# Nanobody substitutions against a ribosomal protein acetyltransferase

The target was bacterial [ribosomal protein bS18]-alanine N-acetyltransferase, which acetylates the N-terminus of ribosomal protein bS18.

Target sequence: MAEKPPARIRKFVVGDINKILEIEEQAFPKTPYTKETFLNYANRLPDTFIIVESGKDIIGYIIFDMSGHVHSTAVKTGYRKKGFGKKLFKHALMCVEKKLWLEVRSKNRAAIEFYKRMGMKIISTIPGYYGNDDALILVLNHKK

Starting nanobody (VHH): EVQLVESGGGLVQAGGSLRLSCVASGITIDDSPYAWYRQPPGNERDWVATIIYERTVYADSVKGRFTVSRDNAKNTLYLQMNSLEPEDTATYYCWDVLDEIWGQGTLVTVSS

This is the structural model for those sequences.
């Protein structure tokens, strides 16, 4: 098995869009973000739409803003639990002053497990936020 | 130092209205989650409402009667309470979810 090139972090560029859409459809098959949604994020948040790659493979992405809100993130199937997500979250955390935070459906166990592996902690529940489901608020603080 | 200070509590007759304020200092109130809780005498704190972005959600016991809002110019969150009932008697707290900071509370007493 060939040794993988080191993980690299960089900003999204428009040429990445098709690879990002492939990852998105694998990660969120029922409600994937559209191309237009990603391009809108790239226009509004050019410095905080970040990808992680290994060689020429785009492995994952994170979209966040300077308040620390994570809007979307995903890692390619087959590359999970190999540190690529942690690299994305560590980079995002270093860009923001306070902390990263997000909301997620309480019944989305896969996403919650992923965020916990990224070091996020559940700090609150918003009952009925999604109507038929609660939201969990998760944070990732700077290490002290 | 981040502080949240509630005000506007007091004694009100059943059926009346009251507006609570939560003034923040040391932070600028933004789109992140903020909540109102209340603690009836001798009981645990109960969730009342949360505002995050433009969206508000409410406990069933207060839906249609209570409204959360914010005023960025005054760095203040509000809880408008209408059609008050004696069961709404409690100390009301503002909560900054991300910083995990409680206000000191403001007492609301609803008389029958």
């Amino acid at each position: 098995m060939a040794e993988k090139p080191p993980a690299r972090i960089r900003k999204f560029v428009v040429g990445d869009i098709n690879k990002i859409l492939e990852i998105e459809e694998q990660a969120f098959p029922k409600t994937p973000y559209t191309k237009e949604t990603f391009l809108n994020y790239a226009n509004r948040l050019p410095d905080t739409f970040i990808i992680v790659e290994s060689g020429k493979d785009i492995i994952g992405y994170i979209i966040f803003d300077m308040s620390g809100h994570v809007h979307s993130t995903a890692v390619k199937t087959g590359y999970r639990k190999k540190g690529f997500g942690k690299k994305l979250f560590k980079h995002a955390l270093m860009c923001v002053e306070k902390k990263l935070w997000l909301e997620v459906r309480s019944k989305n166990r896969a996403a919650i497990e992923f965020y916990k592996r990224m070091g996020m902690k559940i700090i609150s529940t918003i009952p009925g936020y999604y109507g038929n489901d609660d939201a969990l608020i998760l944070v990732l603080n700077h290490k002290k | 130092e981040v502080q949240l200070v509630e005000s506007g509590g007091g004694l009100v007759q059943a059926g009346g209205s009251l507006r609570l304020s939560c003034v923040a200092s040391g932070i600028t109130i933004d789109d992140s989650p903020y909540a109102w809780y209340r603690q009836p005498p001798g009981n645990e704190r109960d969730w009342v409402a949360t505002i995050i972005y433009e969206r508000t959600v409410y406990a069933d016991s207060v839906k249609g009667r209570f409204t959360v809002s914010r005023d960025n110019a005054k760095n203040t969150l509000y809880l408008q309470m209408n059609s008050l009932e004696p069961e709404d008697t409690a100390t009301y707290y503002c909560w900054d979810v991300l910083d995990e900071i409680w206000g000191q509370g403001t007492l609301v007493t609803v008389s029958s």

The site lay on target strands bearing Trp101, Glu103, Ile126 and Ile137, bordered by loops carrying His69, Lys98, Lys99 and Tyr129. Numbering runs sequentially along each chain, not by an antibody scheme.

All structures and binding changes were computed by a model, not measured. Each design altered the nanobody in the baseline, the best design so far, and was compared with it.

## Design 1: p.Thr50Val and p.Val57Arg

In CDR2, Thr50 rested on the target's Ile126, and Val57 on its Tyr129. Replacing them with valine and arginine made predicted affinity far lower. No reliable pose emerged. Arginine may have suited the aromatic contact poorly, but the two effects could not be separated.

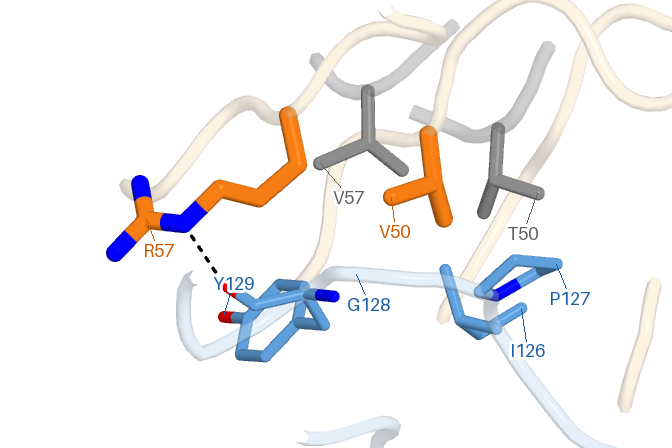
The p.Thr50Val and p.Val57Arg substitutions near target Ile126 and Tyr129, with old side chains gray, new ones orange and target residues blue. In every panel, a dashed line is a polar contact in that particular model; the text follows the consensus of the predictions, so the two can differ.

## Design 2: p.Leu98Phe

Leu98 in CDR3 lay against the target's Trp101, and its backbone hydrogen-bonded to target Lys99. Phenylalanine here was predicted to be strongly deleterious. The model could not place the nanobody confidently, suggesting that leucine's shape mattered beyond its hydrophobicity.

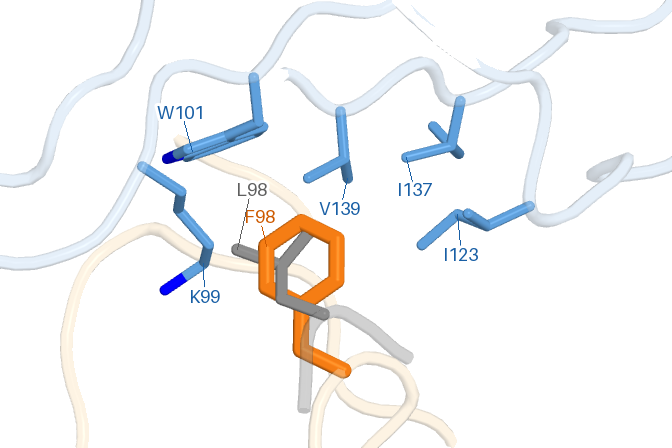
The p.Leu98Phe substitution near target Lys99 and Trp101.

## Design 3: p.Arg55Lys

Arg55 in CDR2 leaned on the target's Tyr129 and hydrogen-bonded to its backbone. Lysine was expected to enhance affinity, and this design became the baseline. Both interactions persisted, as suits another long, positive side chain, so the contacts did not explain the gain.

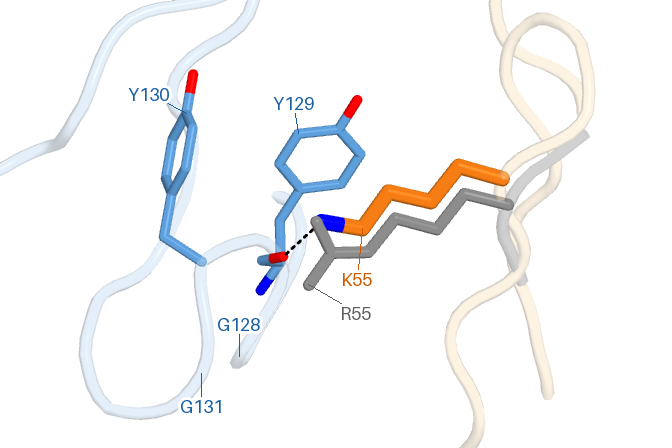
The p.Arg55Lys substitution beside target Tyr129.

## Design 4: p.Ile27Leu and p.Asp99Ser

Ile27 in CDR1 grazed the target's Lys98, while Asp99 in CDR3 formed salt bridges with that lysine and target Lys99. Leucine and serine together were predicted to be neutral, leaving the baseline unchanged. Neither kept a stable target contact. The salt bridges apparently contributed little, as is common where water competes for charged groups.

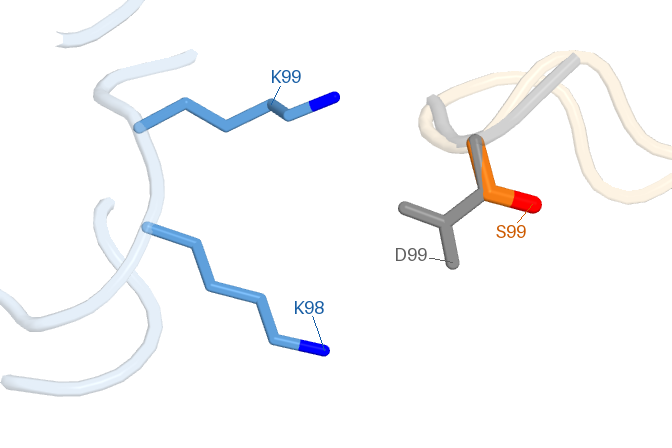
The p.Asp99Ser substitution near target Lys98 and Lys99.

## Design 5: p.Pro33Trp

Pro33 in CDR1 nestled against the target's Trp101 and Ile137. With tryptophan there, the nanobody was far less likely to bind, by the model. No dependable pose remained. Proline's compact ring and backbone restraint may both have been hard to replace.

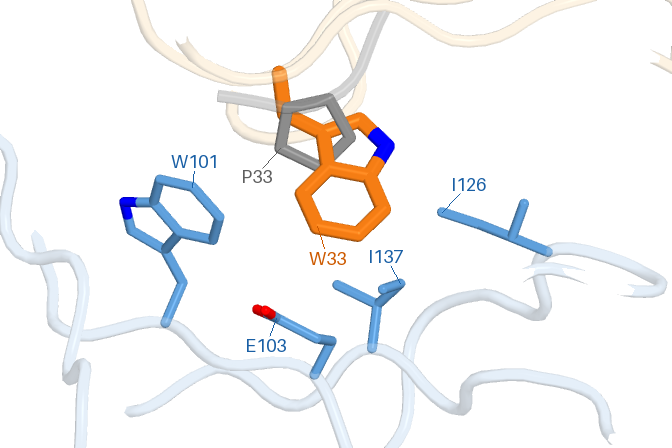
The p.Pro33Trp substitution near target Trp101 and Ile137.

## Design 6: p.Ile27Trp, p.Asp30Leu and p.Asp99Trp

In CDR1, Ile27 brushed the target's Lys98 and Asp30 had no lasting contact, while CDR3's Asp99 paired with target Lys98 and Lys99. The design ranked worse. Trp27 lay against target Lys98, Trp99 against both lysines, and Leu30 stayed uninvolved. Nanobody Pro33 lost target Ile137, so bulk at the edge may have disturbed more central packing.

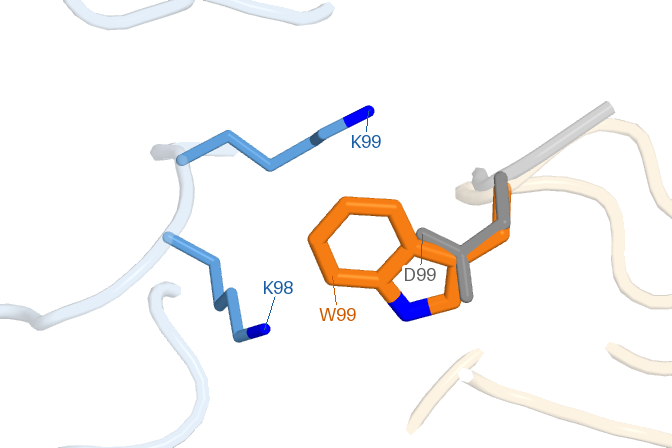
The p.Asp99Trp substitution beside target Lys98 and Lys99.

## Design 7: p.Ser32Met and p.Leu98Gln

Ser32 in CDR1 and Leu98 in CDR3 both touched the target's Trp101. Methionine and glutamine in their places were expected to reduce affinity sharply. The pose became uncertain. A polar amide was plausibly a poor partner for the tryptophan ring, though this design alone could not assign blame.

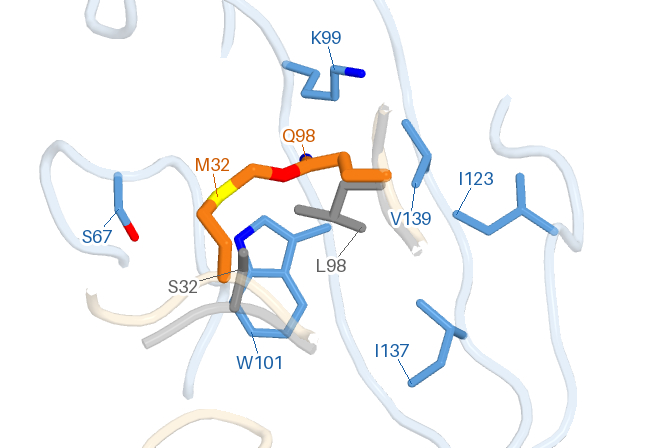
The p.Ser32Met and p.Leu98Gln substitutions near target Ser67, Lys99 and Trp101.

## Design 8: p.Ile27Tyr, p.Leu98Glu and p.Glu100Tyr

Nanobody Ile27 and Glu100 only skimmed the target's Lys98 and Ile123, respectively, whereas Leu98 sat against its Trp101. Predicted affinity was much lower with the three substitutions. No trustworthy pose was found. Putting a charge in place of leucine's nonpolar contact was a likely cause, although either tyrosine could have contributed.

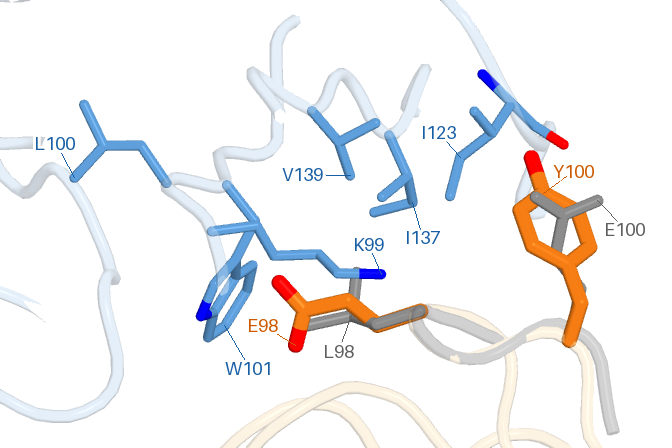
The p.Leu98Glu and p.Glu100Tyr substitutions, laid onto the earlier design's pose, near target Lys99, Trp101 and Ile123.

## Design 9: p.Ile52Phe, p.Tyr53Leu and p.Val97Trp

In CDR2, Ile52 touched the target's Trp101 and Tyr129, while Tyr53 hydrogen-bonded to its His69 and packed against His69 and Trp101. Val97 in CDR3 lightly met target Ile123, Ser124 and Ile137. This combination ranked far worse, with no convincing pose. Crowding at 52 or 97, or losing the ring at 53, could have been responsible.

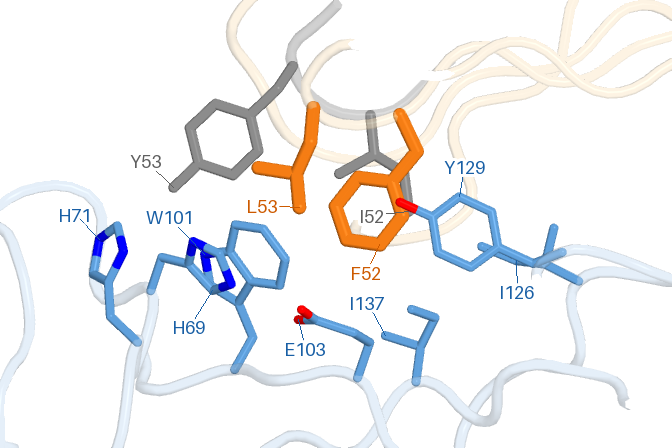
The p.Ile52Phe and p.Tyr53Leu substitutions near target His69, Trp101 and Tyr129.

## Design 10: p.Ser32Met

Ser32, which touched the target's Trp101, was now replaced on its own. Predicted affinity was about the same, and the baseline stayed. Met32 kept that contact, although nanobody Pro33 lost target Ile137. Since methionine was tolerated, glutamine at 98 became the likelier cause of the drop in design 7.

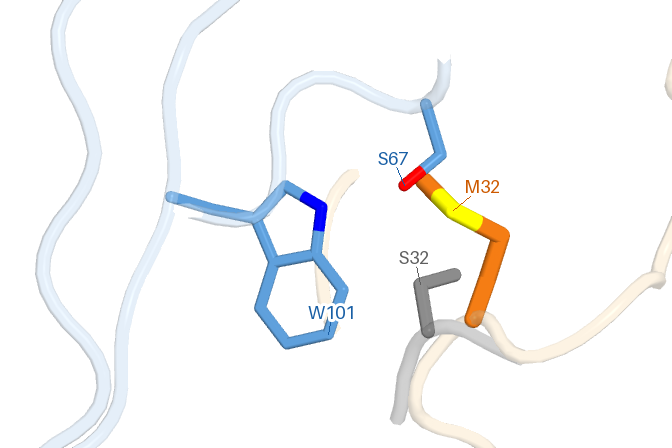
The p.Ser32Met substitution near target Ser67 and Trp101.

## Design 11: p.Ile52Leu and p.Val97Ile

Nanobody Ile52 contacted the target's Trp101 and Tyr129, and Val97 grazed its Ile123, Ser124 and Ile137. With leucine and isoleucine, predicted affinity was higher, and both entered the baseline.

Leu52 additionally reached target Glu103 and Ile126 and made a backbone hydrogen bond to Tyr129, while Ile97 remained marginal. Nanobody Tyr53 gained packing and a hydrogen bond with target Glu103, although framework Trp47 lost target Pro127 and Asp99 lost target Lys98. Leucine's branch point, farther from the backbone, may have fitted better, but it was not tested alone.

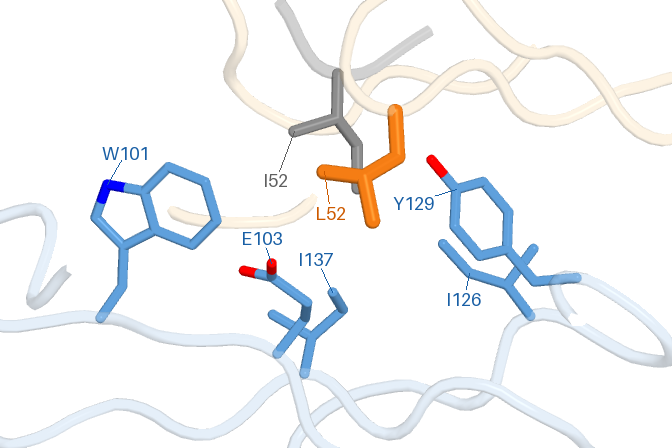
The p.Ile52Leu substitution among target Trp101, Glu103, Ile126 and Tyr129.

## Design 12: p.Ser32Tyr, p.Tyr53Ser and p.Ile97Lys

Nanobody Tyr53 packed and hydrogen-bonded with the target's His69 and Glu103. Ser32 now only brushed target Trp101, and Ile97 the patch around target Ser124. The substitutions were predicted to be strongly deleterious.

Tyr32 lay on target Trp101 and hydrogen-bonded to the Ser67 backbone, and Lys97 bonded to target Ser124, but Ser53 scarcely reached the target. Nanobody Asp31 gained contacts with target His69 and Trp101 while approaching the like-charged Asp65. The new bonds probably could not offset that repulsion and the missing ring.

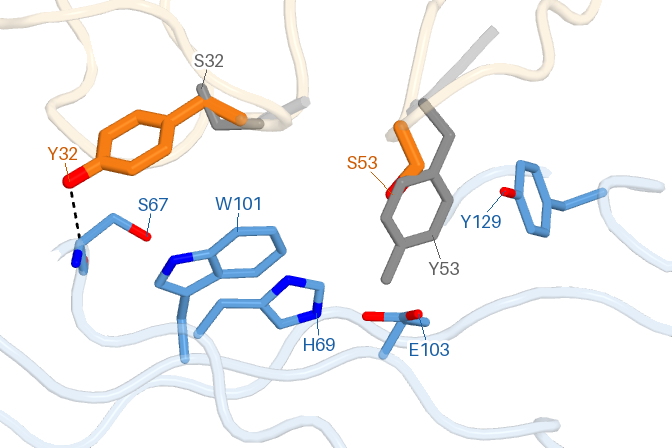
The p.Ser32Tyr and p.Tyr53Ser substitutions near target Ser67, His69, Trp101 and Glu103.

## Design 13: p.Leu98Phe and p.Asp99His

In CDR3, Leu98 rested on the target's Trp101, and Asp99 formed a salt bridge with its Lys99. The design ranked far worse. Phe98 kept the backbone bond to target Lys99 and touched Lys99, Leu100 and Trp101, while His99 hardly engaged. Nanobody Glu100 took over the salt bridge, and Ile97 settled on target Ile137. These contacts did not explain the loss, but design 2 had already implicated phenylalanine.

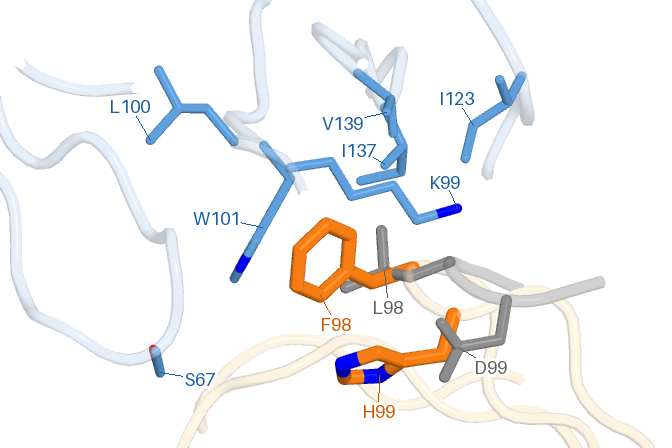
The p.Leu98Phe and p.Asp99His substitutions near target Lys99, Leu100 and Trp101.

## Design 14: p.Ser32Gly, p.Tyr53Phe and p.Ile97Val

Nanobody Ser32 and Ile97 made only glancing contacts, with the target's Trp101 and the patch around its Ser124, while Tyr53 hydrogen-bonded to target His69 and Glu103. The new design was more likely to bind, by the model, and became the baseline.

Phe53 lacked those hydrogen bonds but packed against target His69, Trp101 and Glu103. Gly32 and the restored Val97 stayed marginal. Nanobody Trp47 regained target Pro127, and Asp99 lost target Lys99. The ring at 53 seemed to matter more than its hydroxyl, though no substitution could be credited alone.

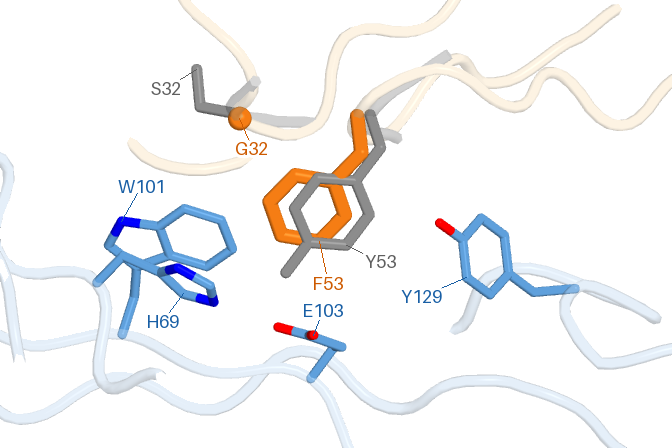
The p.Ser32Gly and p.Tyr53Phe substitutions near target His69, Trp101 and Glu103.

## Design 15: p.Asp30Tyr and p.Thr50Gly

Nanobody Asp30 just reached the target's Ser67, and Thr50 sat on its Ile126. Tyrosine and glycine were expected to reduce affinity. Neither held a steady contact, and removing the side chain at 50 plausibly left Ile126 less well covered.

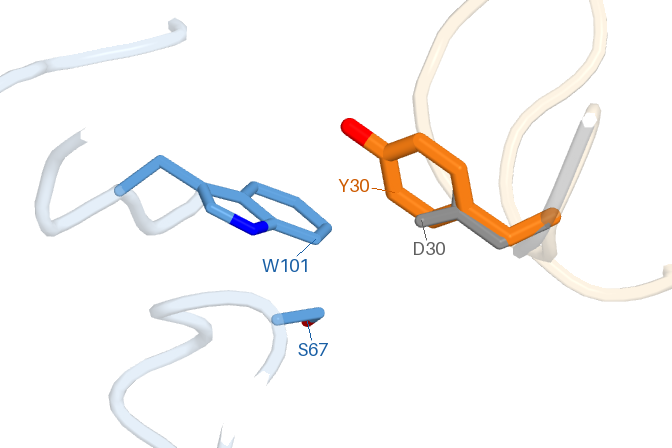
The p.Asp30Tyr substitution near target Ser67 and Trp101.

## Design 16: p.Thr50Met and p.Phe53Ser

In CDR2, Thr50 touched the target's Ile126, and Phe53 spanned its His69, Trp101 and Glu103. Predicted affinity was far lower with methionine and serine. Met50 still met Ile126, but Ser53 disengaged, and nanobody Leu52 lost its backbone bond to target Tyr129. As in design 12, serine was probably too small to replace the ring.

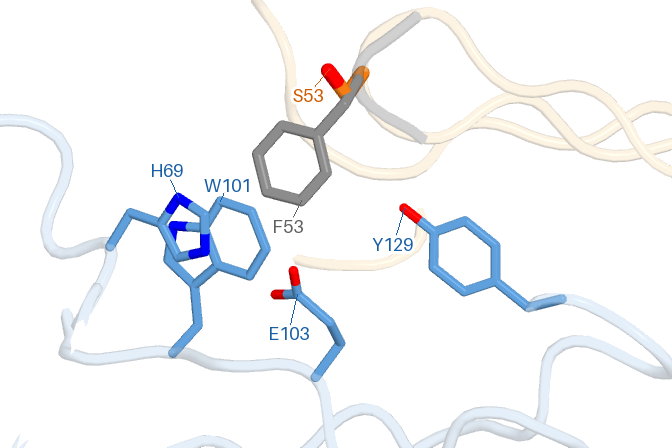
The p.Phe53Ser substitution near target His69, Trp101 and Glu103.

## Design 17: p.Pro33Gln, p.Phe53Tyr and p.Asp99Gly

Nanobody Pro33 lay against the target's Trp101 and Ile137, Phe53 against its His69, Trp101 and Glu103, and Asp99 now paired with its Lys98. This design ranked much worse.

Gln33 instead hydrogen-bonded to target Ser124 and touched Ile126. Tyr53 packed and bonded only with target His69, Gly99 made no lasting contact, and nanobody Trp47 lost target Pro127. Because tyrosine at 53 and loss of Asp99 had been tolerated earlier, losing proline was the likeliest cause.

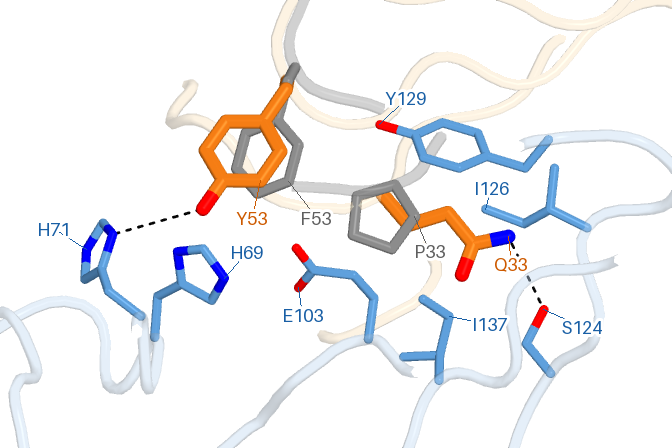
The p.Pro33Gln and p.Phe53Tyr substitutions near target His69, Ser124, Ile126 and Ile137.

## The final nanobody

Design 14 was the best overall, carrying p.Ser32Gly, p.Ile52Leu, p.Tyr53Phe and p.Arg55Lys. Its interface was confidently modelled, and its predicted affinity was far higher than that of the start.

Final sequence: EVQLVESGGGLVQAGGSLRLSCVASGITIDDGPYAWYRQPPGNERDWVATILFEKTVYADSVKGRFTVSRDNAKNTLYLQMNSLEPEDTATYYCWDVLDEIWGQGTLVTVSS

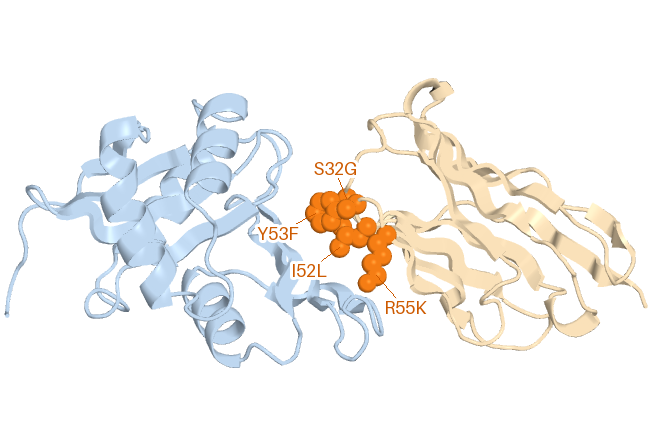
The final complex, with the target pale blue, the nanobody pale orange and side chains differing from the start as orange spheres.

## What this target wants from a binder

The predictions favored closely fitted, nonpolar packing around the target's Trp101, supplied by nanobody Pro33, Leu52, Phe53 and Leu98. They favored keeping proline at 33 and leucine at 98, with leucine at 52 to reach target Ile126 and Tyr129 and an aromatic ring at 53 against target His69 and Glu103.

Along the target's Ile126 to Tyr129 stretch, the preferred design used Trp47, modest side chains at 50 and 57, and lysine at 55 bonding to the Tyr129 backbone. Position 32 was more permissive, and the salt bridges from Asp99 appeared dispensable.

The predictions argued against aromatic or polar replacements at 98, replacing Pro33, shrinking 53 to serine, and adding bulk near the target's lysines, although several of these lessons came from combined substitutions. Extra contacts alone did not ensure higher predicted affinity.